Interviewer: How does a small protein grip a surface where oily and aromatic side chains lie beside positive charges? That is the problem at this site on polyprenyl synthetase from Paenibacillus.

The target sequence is: MNQLIEPYSDEIVHIFGKASAQLQTLPEELKEQALALLGKCHPLNRKDNEGPNMISYLLPYWVGETLGSPIELCRELAVGNLYGMLSFFLLDDVMDEMRDVRRSLALSTVLNQRFLEAYQWCFSENPQLWGCYNRYLAQWADAMYREEDEPMDPRDPGRLARKAAPVKLCVAALLLQAGQVNKMPHMEKAIDLALAVLQLSDDWADWLEDLPTASCNAFLVLLRENLQLQVGEVMDESMVKRSIYREMALGGLATLASDYADELTAMKEAPASLQIFASTMAESLQFKANEIKDRYDRLLNDGGFSIYLAENG

The starting minibinder, 67 residues long, is: SEELIKLIEKMLDLLEQIDDPDVKKFVEEIRNSKKSPEEKAEEIVDYPKKNFSRDEMGDLYIDFFLN

Designer: Every structure and binding effect here is computed, not measured. At the start, binder helices 1 and 3 gather around the target's Phe305, while helix 4 reaches its Tyr245, Leu299 and Leu300 and sets acidic side chains against its Arg242 and Arg246.

Interviewer: Is the variant with binder phenylalanine 64 to histidine and asparagine 67 to valine worse at binding than the start?

Designer: No, it is predicted to be about equivalent. Position 64 lets go of the target's Phe305, while the Val67 backbone gains a hydrogen bond to the target's Tyr245. The pose shifts, and gains and losses may cancel. The starting design remains the current lead.

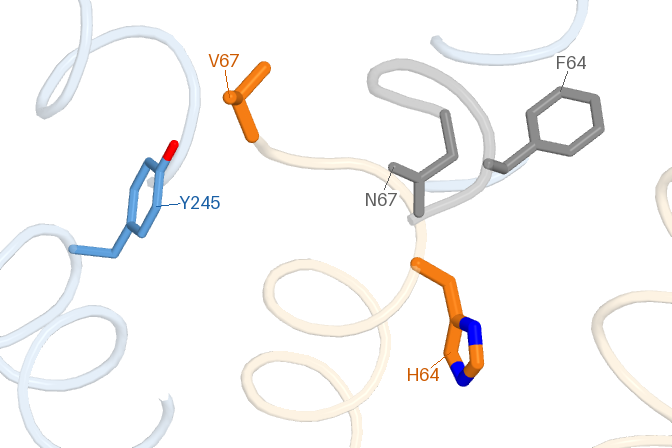
Asparagine 67 to valine and phenylalanine 64 to histidine, with old side chains gray, new ones orange and target Tyr245 blue. The close-ups each come from a single predicted structure, whose polar contacts are dashed; the text counts only contacts that most of the models share.

Interviewer: Is arginine 54 to threonine with tyrosine 61 to aspartate better, worse or the same?

Designer: Worse, by prediction. In the lead, Arg54 lies against target Leu300, and Tyr61 against target Leu299 and Gly303. The variant cannot be placed reliably, but short polar side chains plausibly cover those leucines poorly.

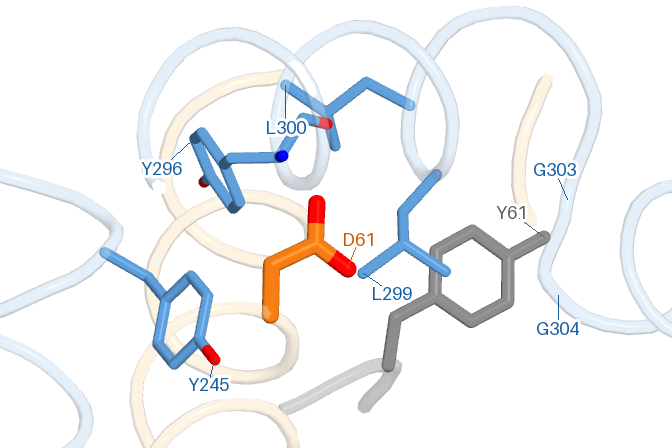
Tyrosine 61 to aspartate, overlaid on the earlier pose near target Leu299, Leu300 and Gly303.

Interviewer: Would isoleucine 62 to methionine and leucine 66 to lysine help or hurt?

Designer: They are expected to hurt. Ile62 and Leu66 both touch the target's Lys241 and Tyr245, and Ile62 also reaches its Arg242, Arg246 and Tyr296. No dependable complex emerges. A lysine beside that positive patch may be repelled, though methionine could share the blame.

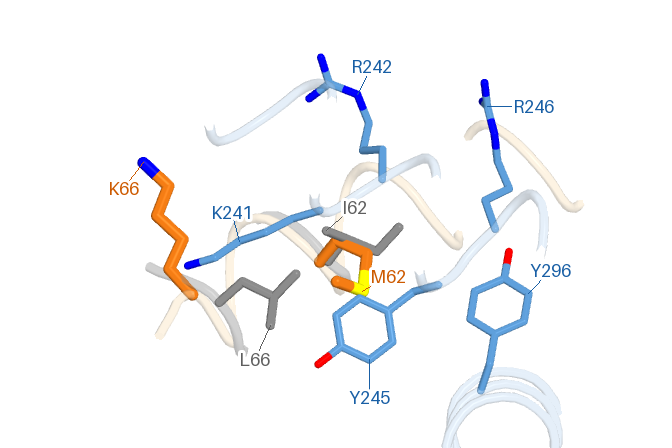
Isoleucine 62 to methionine and leucine 66 to lysine, with target Lys241, Arg242 and Tyr245.

Interviewer: With tyrosine 61 to phenylalanine and phenylalanine 65 to serine, is the binder stronger or weaker?

Designer: Weaker in the model, and its placement is uncertain. Tyr61 loses its hydroxyl near target Leu299 and Gly303, while Phe65 loses a ring that only grazes target Arg295, Leu299 and Gly304. Either loss could matter.

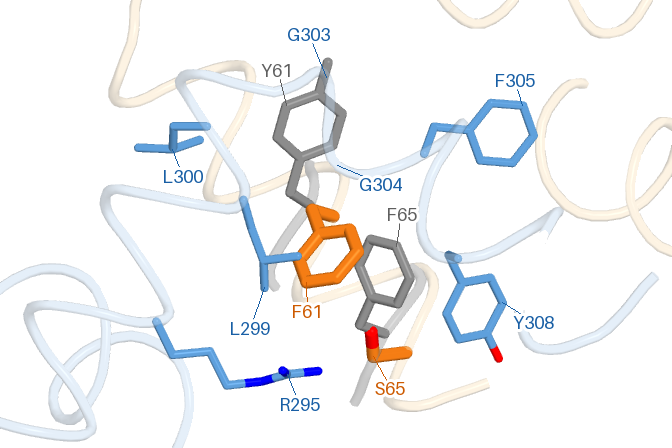
Tyrosine 61 to phenylalanine and phenylalanine 65 to serine, with target Arg295, Leu299, Gly303 and Gly304.

Interviewer: Is glutamate 3 to histidine with aspartate 63 to asparagine worse than the current lead?

Designer: No, it is predicted to be better, and both swaps carry forward. Glu3 only brushes the target, whereas His3 hydrogen-bonds to the backbone of target Asn312 and rests against Gly313. Binder Leu7 also gains target Asn312, and binder Met11 gains target Tyr308 and Leu309. This closer fit of helix 1 may outweigh the salt bridge that position 63 loses with target Arg242.

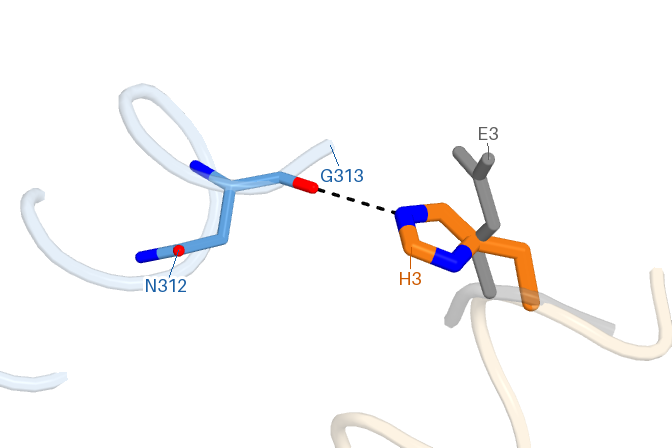
Glutamate 3 to histidine, with target Asn312 and Gly313.

Interviewer: How does histidine 3 to lysine with methionine 57 to lysine compare: better, worse or the same?

Designer: Far worse, as computed. In the lead, His3 holds the end of the target chain and Met57 just skims target Leu300. Without a trustworthy structure for the variant, the contacts do not explain so large a drop.

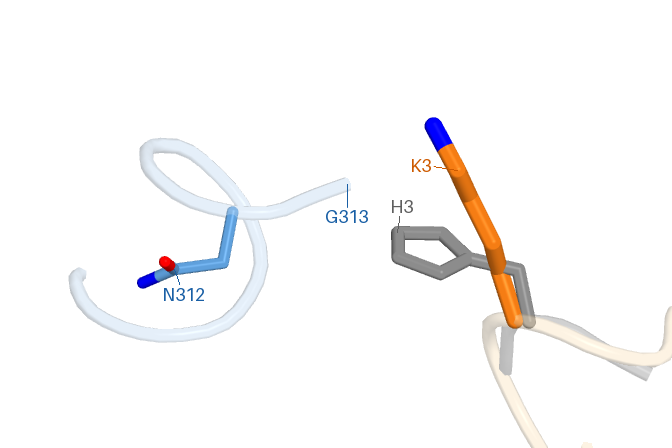
Histidine 3 to lysine, overlaid on the earlier pose beside target Asn312 and Gly313.

Interviewer: Would arginine 54 to tyrosine and leucine 66 to isoleucine help or hurt the interaction?

Designer: Hurt badly, the prediction says. The lead's Arg54 leans on target Leu300, and its Leu66 now meets target Tyr245, Arg295 and Leu299. The variant finds no convincing fit. A stiff ring may poorly replace flexible arginine, or isoleucine's branch near the backbone may strain the helix.

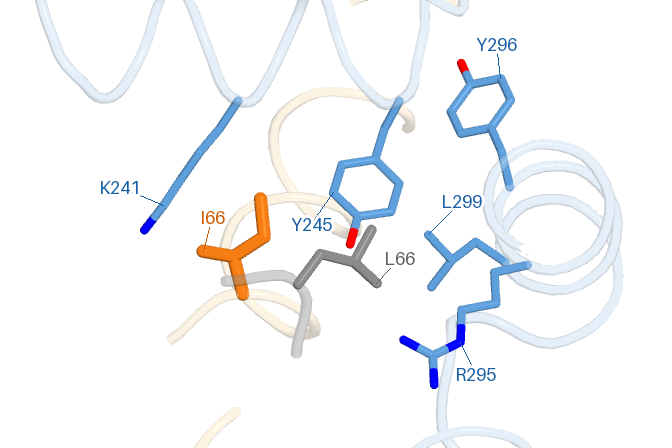
Leucine 66 to isoleucine, with target Tyr245, Arg295 and Leu299.

Interviewer: Would you call the result of lysine 10 to leucine and aspartate 59 to glutamate stronger or weaker?

Designer: Weaker, as modelled. Glu59 forms salt bridges with target Arg242 and Arg246, where the lead's Asp59 reaches only Arg246. But position 10 loses target Tyr308, and binder Leu7 and Met11 give up their recent gains. An added salt bridge apparently need not pay for rearranged packing.

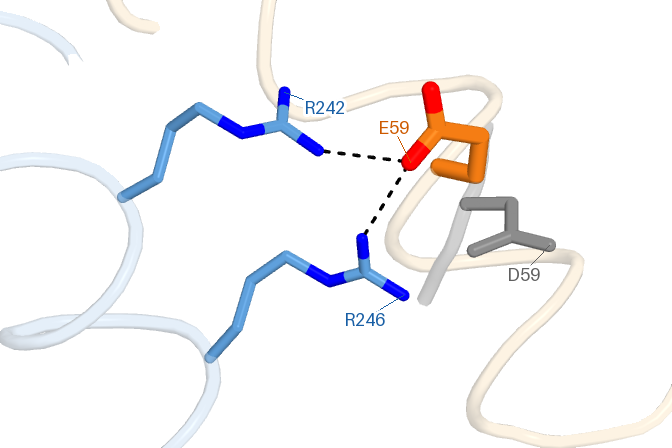
Aspartate 59 to glutamate, with target Arg242 and Arg246.

Interviewer: Is the variant with lysine 10 to phenylalanine and phenylalanine 65 to methionine worse?

Designer: Yes, its predicted binding is far worse. In the current lead, Lys10 touches target Tyr308, and Phe65 nestles among target Leu299, Gly304, Phe305 and Tyr308. Methionine may not fill that space as a flat ring does, but the new arrangement is unresolved and neither swap is isolated.

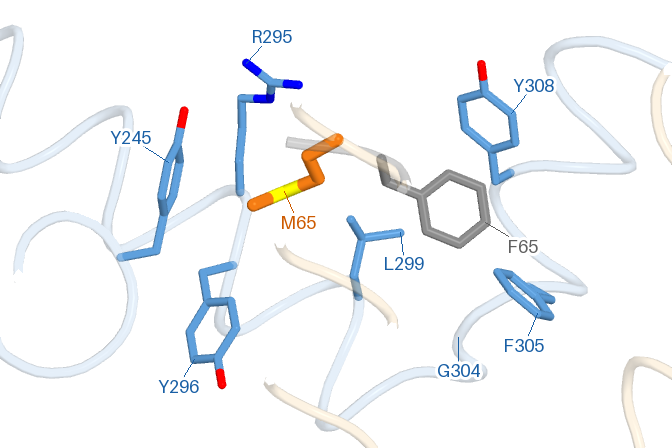
Phenylalanine 65 to methionine, with target Leu299, Gly304, Phe305 and Tyr308.

Interviewer: Is alanine 41 to leucine with isoleucine 44 to tryptophan better, worse or the same?

Designer: Worse, by prediction. Ile44 sits against target Phe305, which the larger Trp44 hardly reaches, and Leu41 loses alanine's faint touch on target Leu309. Binder His3 also loses its hydrogen bond. Extra bulk on helix 3 seems to disturb the fit.

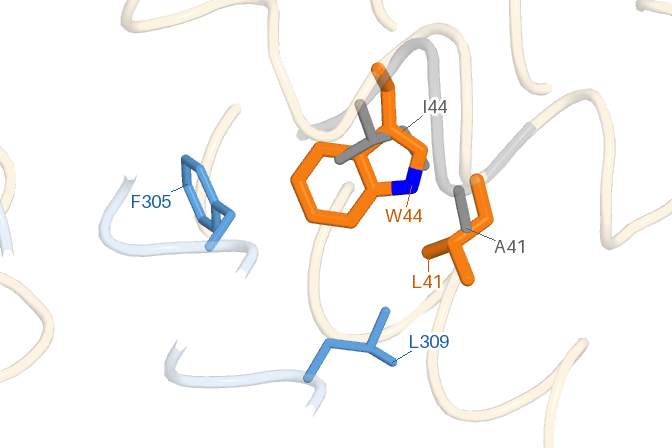
Isoleucine 44 to tryptophan and alanine 41 to leucine, with target Phe305 and Leu309.

Interviewer: Would leucine 14 to methionine and isoleucine 62 to tyrosine help or hurt?

Designer: They are predicted to help greatly, making this the current lead. Leu14 has no lasting contact, but Met14 reaches target Phe305 and Tyr308. Tyr62 keeps target Lys241, Arg242 and Tyr245, trades Tyr296 for Arg246, and hydrogen-bonds to the Arg242 backbone. Methionine can bend around aromatic rings, and tyrosine offers both a broad face and a polar tip, so both may contribute.

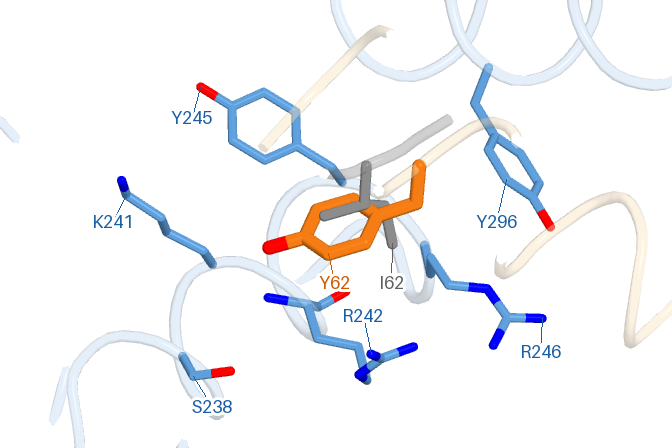
Isoleucine 62 to tyrosine, with target Lys241, Arg242, Tyr245 and Arg246.

Interviewer: Do valine 45 to leucine and proline 48 to leucine give a stronger or weaker binder?

Designer: Much weaker in the model, with no reliable docking. Val45 and Pro48 both press on target Phe305, and Val45 also meets target Ser306. The longer leucines may crowd an already snug spot.

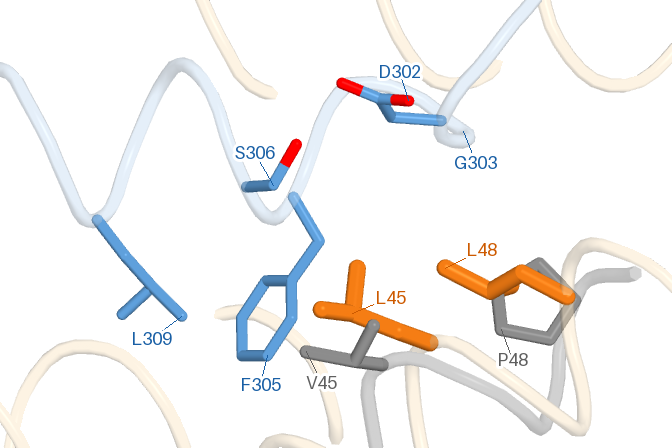
Valine 45 to leucine and proline 48 to leucine, with target Phe305 and Ser306.

Interviewer: Is arginine 54 to valine with phenylalanine 65 to histidine worse than the current lead?

Designer: Yes, far worse as computed, and its position is uncertain. Besides touching target Leu300, Arg54 now hydrogen-bonds to target Asn301, which a valine side chain cannot do. Histidine is smaller and more polar than Phe65, and may suit the target's Leu299, Phe305 and Tyr308 less well.

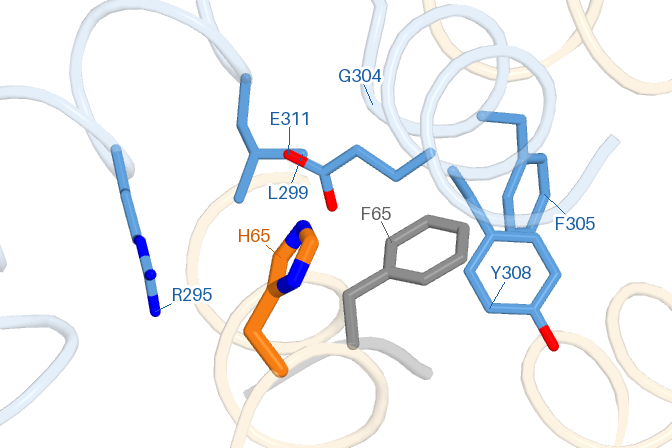
Phenylalanine 65 to histidine, with target Leu299, Gly304, Phe305 and Tyr308.

Interviewer: Is histidine 3 to lysine with phenylalanine 64 to isoleucine better, worse or the same?

Designer: Better, the model says, and both swaps are kept. Lys3 stays against target Gly313 and hydrogen-bonds to that residue's backbone instead of Asn312's. Ile64 preserves the contact with target Phe305, so a ring seems unnecessary there. Binder Tyr61 gains target Leu300 and the Phe65 backbone bonds to target Arg295, though binder Met14 loses Phe305. Lysine's earlier poor showing at position 3 may therefore reflect its partner, Lys57, although the surrounding sequence differs.

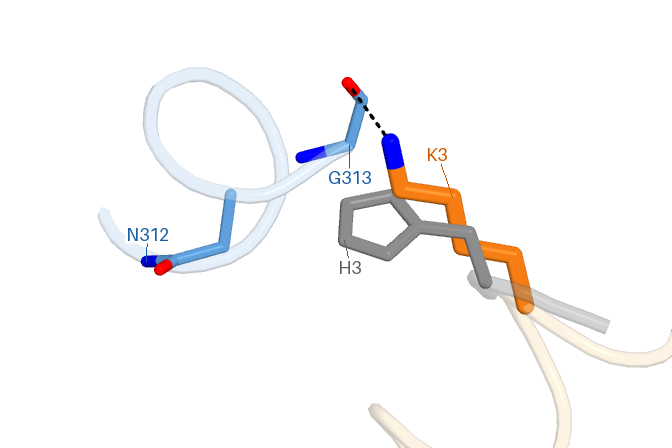
Histidine 3 to lysine, with target Asn312 and Gly313.

Interviewer: Would lysine 49 to glutamate and phenylalanine 65 to leucine help or hurt?

Designer: They are expected to hurt severely. Leu65 keeps target Leu299 but leaves Gly304, Phe305 and Tyr308 to lie against Tyr245, Arg295 and Tyr296, and its backbone hydrogen bond disappears. Binder Arg54 loses target Leu300 and Asn301. Position 49 goes from no stable contact to grazing target Gly303, so the missing ring is the likelier cause, though the charge reversal may count too.

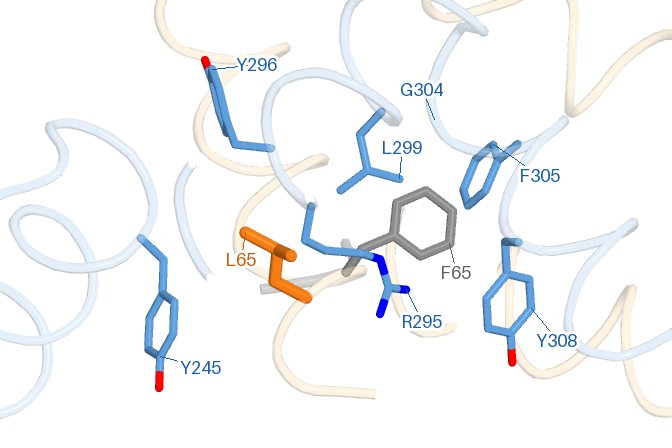
Phenylalanine 65 to leucine, with target Tyr245, Arg295, Leu299, Phe305 and Tyr308.

Interviewer: Which design comes out best overall?

Designer: The one with Lys3, Met14, Tyr62, Asn63 and Ile64. It is predicted to bind far better than the start, with a confidently modelled interface.

Its sequence is: SEKLIKLIEKMLDMLEQIDDPDVKKFVEEIRNSKKSPEEKAEEIVDYPKKNFSRDEMGDLYYNIFLN

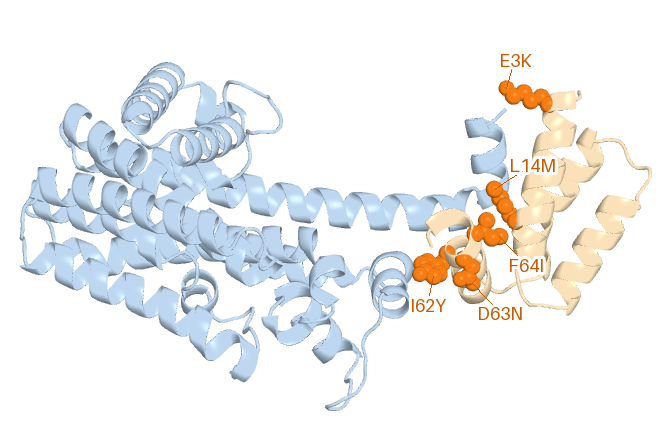
The final complex, with the target pale blue, the binder pale orange and side chains that differ from the start as orange spheres.

Interviewer: What does this target want from a binder?

Designer: The predictions favor a close hydrophobic collar around target Phe305, built from binder Met11, Leu15, Ile44, Val45, Pro48 and Ile64, with Met14 on target Tyr308 and a phenylalanine at 65 spanning target Leu299, Phe305 and Tyr308. At the positive patch, they favor tyrosine at binder position 62 and aspartates at 55 and 59. Binder Lys3, Arg54 and Tyr61 each combine packing with a hydrogen bond along the target's final stretch.

Because the swaps come in pairs, individual roles remain inferences. Still, the predictions argue against enlarging the helix 3 contacts, replacing Phe65 or Arg54, putting aspartate at 61, or placing lysine at 57 or 66.